Reshaping a minibinder for a sulfur carrier protein

A phenylalanine sits on a strand of our target, the molybdopterin synthase sulfur carrier subunit from an unclassified Chloroflexota bacterium. Valine, leucine and isoleucine lie near its aromatic ring, and charged residues border the patch. Facing it is a helical minibinder of 88 residues. Every structure here is computed, and every statement about binding comes from a prediction, with nothing measured.

Target: MARLRIPTVLRPLAGGAAVVDVPAGSLGSLREAIRGGYPALAERVYGSDGRVREFVSVFVDGEDARDLGDDRPIGEGSEVVLLPAISGGA

Starting binder: MTRRLRELIREARRVKRKIARRIRRLKRERRRRGSEAVDRAIRYAQKILQRARNTLRYVIASVPTKPLADLEQLLENSIADWKDVMGF

In the starting model, the binder's second helix lays Y44, K47 and R51 against that phenylalanine, the target's F59, while T55 and Y58 meet the target's I86. On the binder's third helix, N77 and D81 meet the target's T8, and D84 pairs with its R5 and R11. Each trial changes the parent, meaning the best binder so far.

Q: Is predicted binding preserved, improved or reduced following R51H/N77Y/D81H?

A: Greatly reduced. In the parent, R51 hydrogen-bonds to the target's S57 and lies against its F59 and L83, while D81 hydrogen-bonds to the target's T8, which N77 also touches. With rings at all three positions, the model cannot place the binder reliably, and no single change can be blamed.

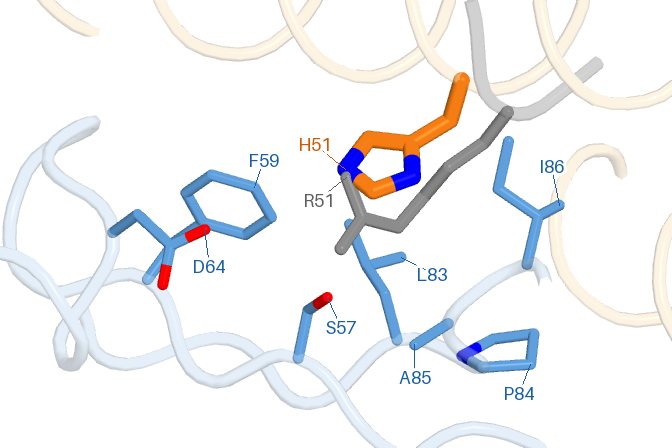
R51H, with the old side chain in gray, the new in orange, and target residues including S57, F59 and L83 in blue. In every panel, a dashed line is a polar contact in that particular model; the discussion ignores those that don't recur across predictions.

Q: What happens to modelled binding if we go with Y44E/Y58D/D84L?

A: It gets much weaker, and no dependable complex emerges. The parent's Y44 covers the target's F59 and G62, and Y58 rests on the target's I86. Acids are probably poor substitutes on such nonpolar surfaces, while leucine cannot make D84's salt bridges to the target's R5 and R11.

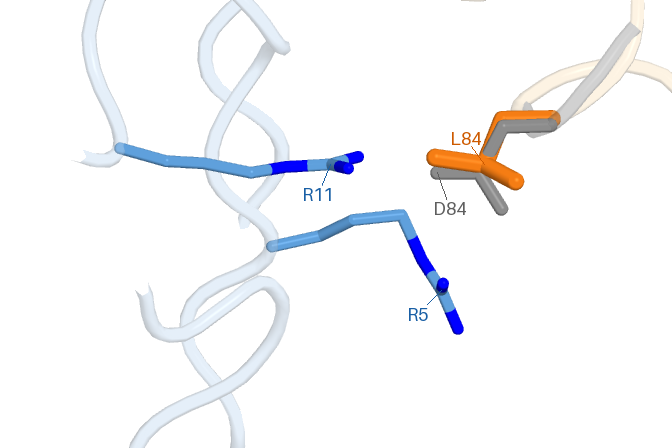
D84L, overlaid on the parent's pose, beside the target's R5 and R11.

Q: Relative to the parent, is R51L/L74M/D81Y predicted to be a tighter or a looser binder?

A: Far looser, with its position on the target uncertain. Leucine gives up R51's hydrogen bond, methionine alters a contact with the target's I86, and tyrosine removes the carboxylate facing the target's T8. Their effects cannot be separated here.

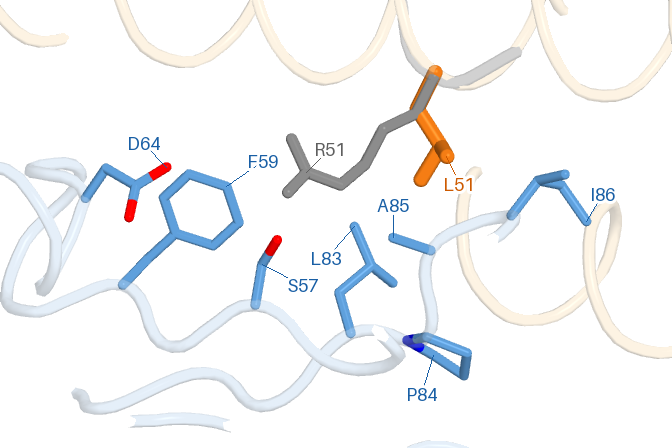
R51L, overlaid on the parent's pose, near the target's S57, F59 and L83.

Q: What is the expected binding outcome of V85Q?

A: Probably diminished binding. The binder's V85, on the third helix, only grazes the target's R5, V81 and L83. Glutamine settles against L83, but the binder shifts: its Y44 gains the target's V81 and its D81 pairs with the target's R11, while its R51 leaves the target's F59. A polar amide may suit this greasy spot poorly.

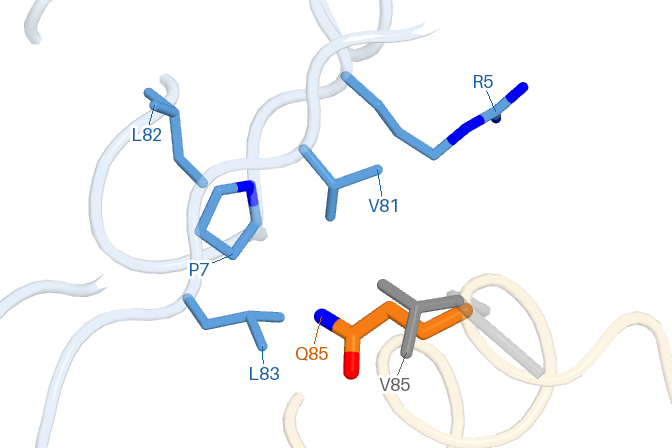
V85Q among the target's R5, V81 and L83.

Q: Does the A52V variant bind less well than the parent in the model?

A: No, it binds better. Neither side chain at this second-helix position keeps contact with the target, so the effect is presumably indirect. The neighboring R51 trades the target's F59 for its A85, and the binder's D81 sits closer against the target's T8. A52V is carried forward.

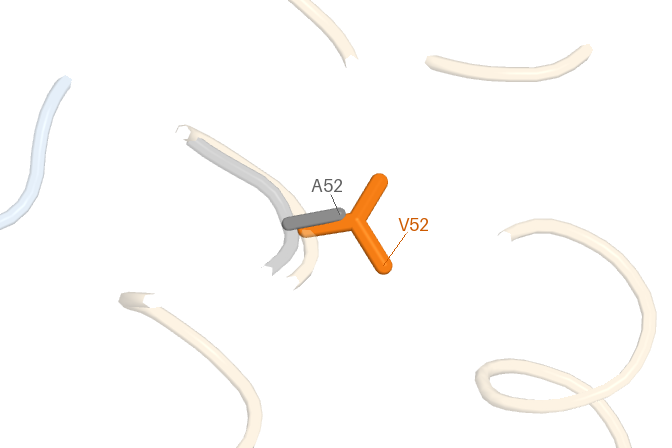
A52V, with no target residue near enough to draw.

Q: Following D81Y, is computed binding preserved, improved or reduced?

A: Sharply reduced, leaving no trustworthy placement. The parent's D81 nestles against the target's P7 and T8, hydrogen-bonds to T8's side chain and backbone, and forms a salt bridge with the target's R11. A bulky, neutral ring is unlikely to reproduce that arrangement. This change alone could account for the loss seen with R51L/L74M/D81Y.

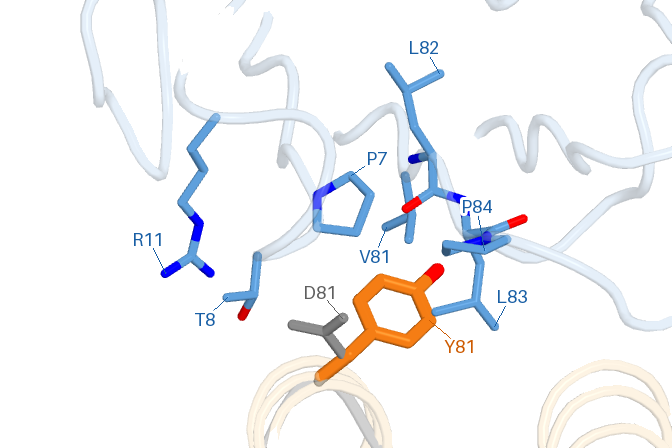
D81Y, overlaid on the parent's pose, by the target's P7, T8 and R11.

Q: If we go with E7R/N54D, what happens to predicted binding?

A: It improves. The binder's position 7, on the first helix, stays clear of the target, and its position 54 loses only a faint touch on the target's I86. The contacts do not explain the gain or say which change supplies it. Both join A52V in the parent.

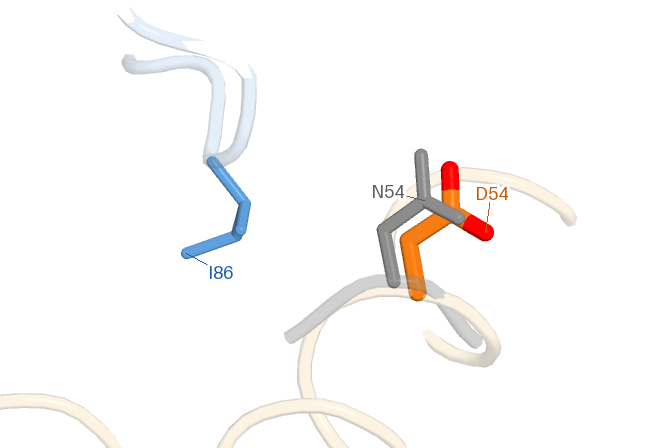
N54D near the target's I86.

Q: Is K16R/T55I modelled as a tighter or a looser binder than the parent?

A: Much looser. The binder's position 16 is away from the interface. At its position 55, isoleucine turns a glancing contact with the target's I86 into a firm one, but R51, a helical turn away, loses its hydrogen bond to the backbone of the target's L83. The new side chain may disturb that arginine, though K16R could also contribute.

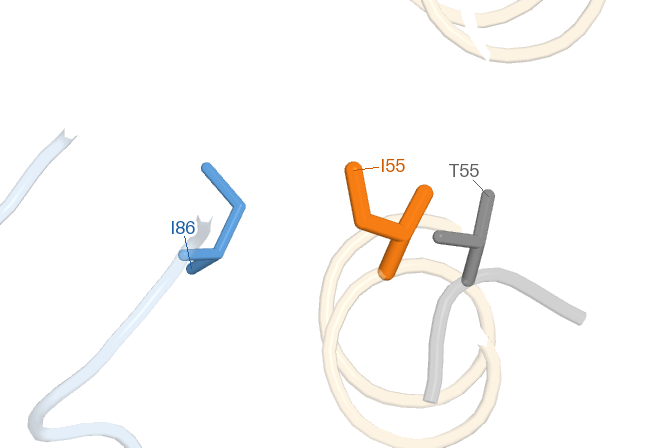
T55I beside the target's I86.

Q: What binding outcome should we expect from I48V/W82F?

A: Probably much diminished binding. The parent's I48 reaches the target's F59, and valine, one carbon shorter, does not. On the third helix, phenylalanine meets the target's L83 more fully than W82 does. The gap at F59 is a plausible cause, although neither change is tried alone.

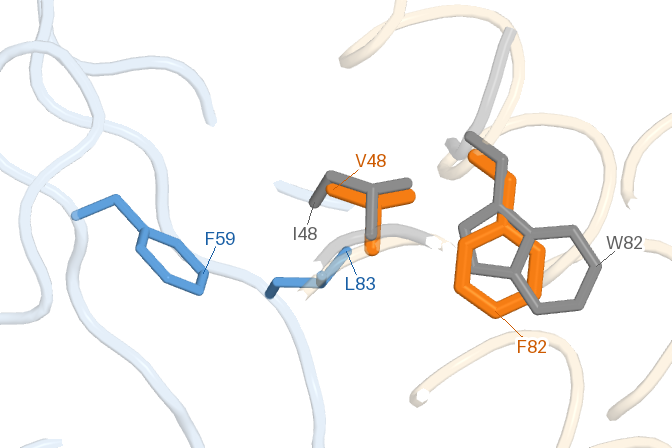
I48V and W82F with the target's F59 and L83.

Q: Is R40F/Y44A predicted to bind less well than the parent?

A: Yes, far less well, and the model finds no convincing complex. The parent's R40 only brushes the target's D61, whereas Y44 spreads over the target's F59 and G62. Alanine strips away that cover, which seems the likelier cost, though R40F may share the blame.

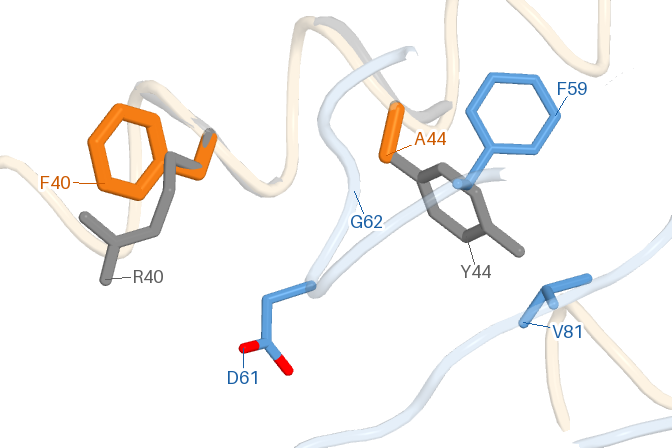
R40F and Y44A, overlaid on the parent's pose, near the target's F59, D61 and G62.

Q: Does L74E/N77H/D81E preserve, improve or reduce predicted binding?

A: It reduces it severely, and the binder's placement becomes unreliable. L74E puts a charge near the target's I86, and N77H alters a contact with the target's T8. D81E keeps the charge but adds a methylene, which may spoil the hydrogen bonds to T8. Any of the three could matter.

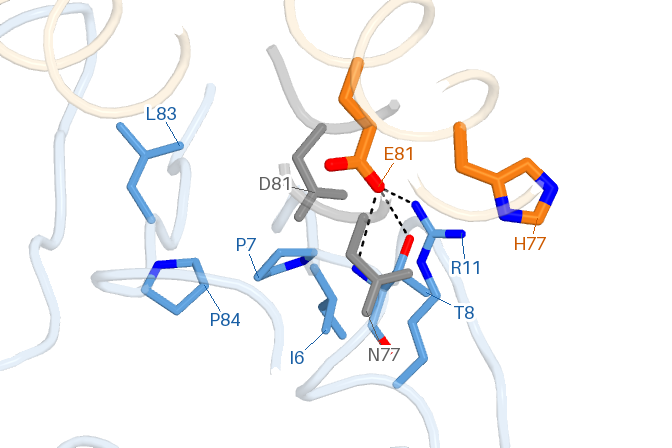
D81E and N77H near the target's P7, T8 and R11.

Q: What happens to computed binding with R51D/A80T/V85Y?

A: It gets far weaker. The parent's R51 hydrogen-bonds to the target's S57 and the backbone of its L83 and P84, and leans on its L83 and A85. Aspartate keeps only the touch on L83. The binder's position 80 loses a light contact with the target's T8, and Y85 adds the target's L83 to an existing contact with its V81. That extra packing seemingly cannot offset the losses.

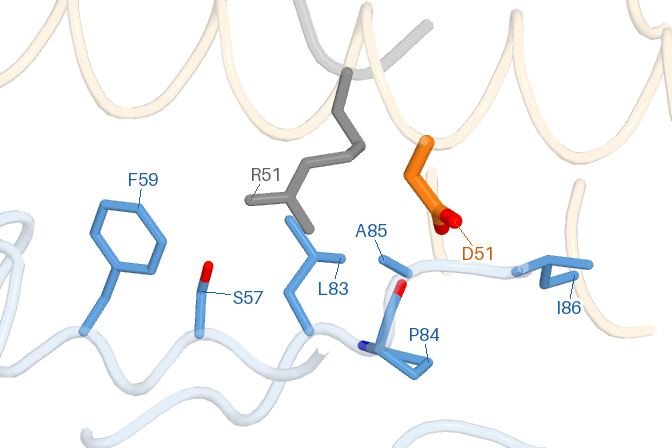
R51D near the target's S57, L83, P84 and A85.

Q: Next to the parent, is R51W/L74Y/N77M a tighter or a looser binder in the prediction?

A: Looser by a wide margin, with no arrangement the model trusts. Tryptophan replaces the flexible arginine beside the target's L83, tyrosine adds bulk near its I86, and methionine replaces the amide at its T8. Crowding is possible, but we cannot locate the problem.

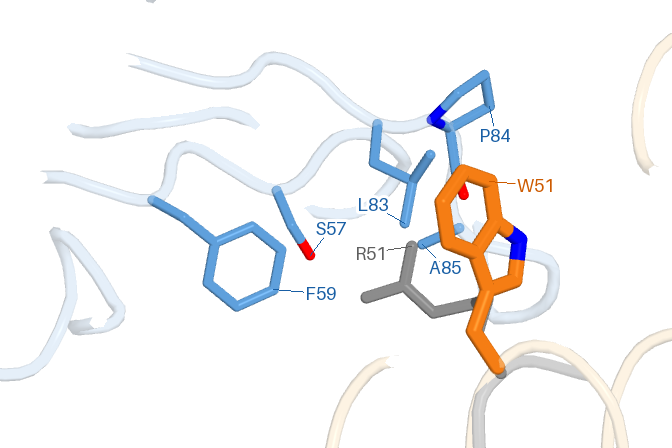
R51W, overlaid on the parent's pose, by the target's F59, L83 and A85.

Q: What is the expected effect of R51S/D84Q on binding?

A: Probably weaker binding. Serine hardly reaches the target's L83 and P84 and makes none of R51's hydrogen bonds. The binder's Q84 still touches the target's R5 and hydrogen-bonds to its R11, but the salt bridges are gone. Both changes plausibly cost something.

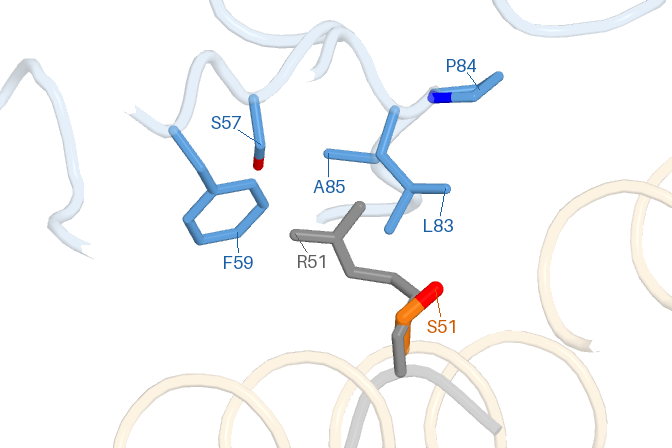
R51S near the target's L83 and P84.

Q: Does D39S/R51I/T55I bind less well than the parent, according to the model?

A: No, it binds better. The binder's I51 gives up arginine's hydrogen bonds but lies against the target's F59, L83 and A85, while I55 rests on the target's I86. The binder's position 39 makes no lasting contact. The isoleucines probably form a continuous nonpolar face, and I55 no longer has an arginine bond to upset, as it may have in K16R/T55I. No change earns the credit alone, and all three are carried forward.

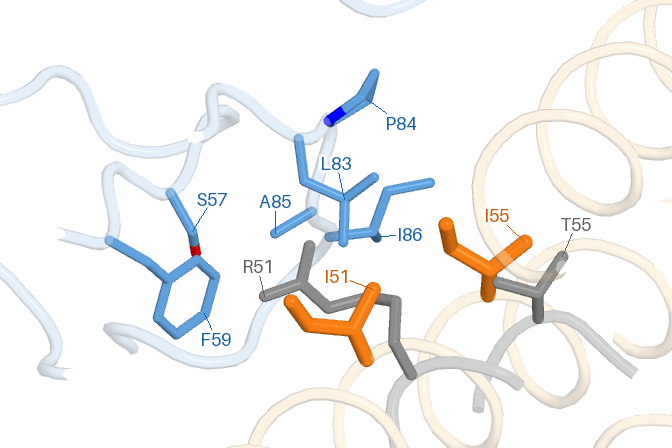
R51I and T55I with the target's F59, L83, A85 and I86.

Q: Is modelled binding preserved, improved or reduced following D81S?

A: Greatly reduced. Serine touches the target's P84 but loses aspartate's hold on its P7 and T8. The loss spreads: the binder's N77 leaves the target's T8, I51 leaves the target's L83, and K47 loses its salt bridge to the target's D64. Since both a smaller and a larger side chain fare badly alone, aspartate's particular shape and charge appear to matter.

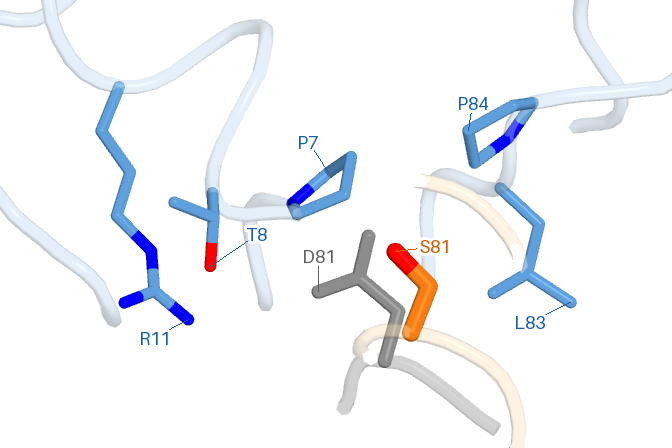
D81S near the target's P7, T8 and P84.

Q: What happens to predicted binding if we go with K47R?

A: Nothing really; it is roughly unchanged. The binder's K47 lies on the target's F59 and pairs with its D64 and D67. Arginine keeps the ring contact and the D64 salt bridge, which apparently suffices without D67. The parent keeps its lysine.

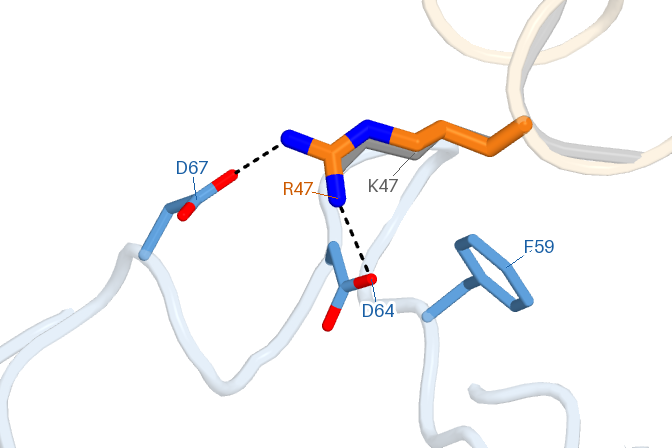
K47R with the target's F59, D64 and D67.

The best design carries E7R/D39S/R51I/A52V/N54D/T55I. Its interface is modelled with confidence, and it is predicted to bind far better than the start.

Final binder: MTRRLRRLIREARRVKRKIARRIRRLKRERRRRGSEAVSRAIRYAQKILQIVRDILRYVIASVPTKPLADLEQLLENSIADWKDVMGF

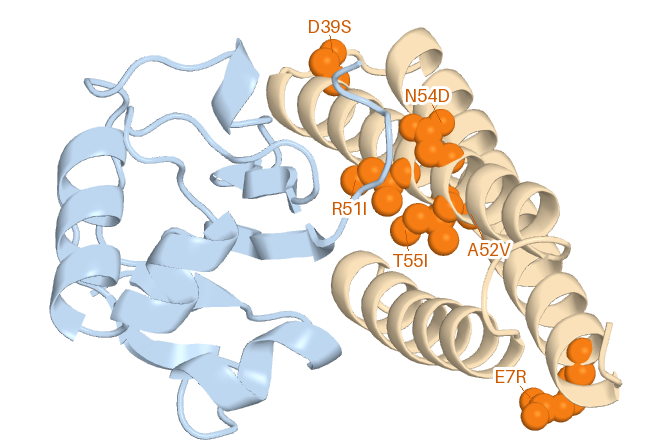
The final complex, with the target in pale blue, the binder in pale orange, and side chains that differ from the start as orange spheres.

What, then, does this target want? The predictions favor broad nonpolar cover from the binder's second helix: Y44, I48 and I51 over the target's F59, with I51 also reaching its L83 and A85, and I55 and Y58 on its I86. The isoleucines at 51 and 55 are supported only together, alongside D39S. At the binder's position 47, either lysine or arginine can lie across the target's F59 and pair with its D64.

On the binder's third helix, the clearest preference is aspartate at 81, hydrogen-bonded to the target's T8 with N77 alongside. The predictions also favor keeping D84 opposite the target's R5, and the nonpolar W82 and V85 against its L83 and V81. They argue against replacing the binder's D81 or putting glutamine at 85 and, less firmly because the changes come in groups, against shortening the side chains over the target's F59 or placing acids on its nonpolar patch. Positions outside the interface deserve attention too, since A52V improves predicted binding without a lasting contact of its own.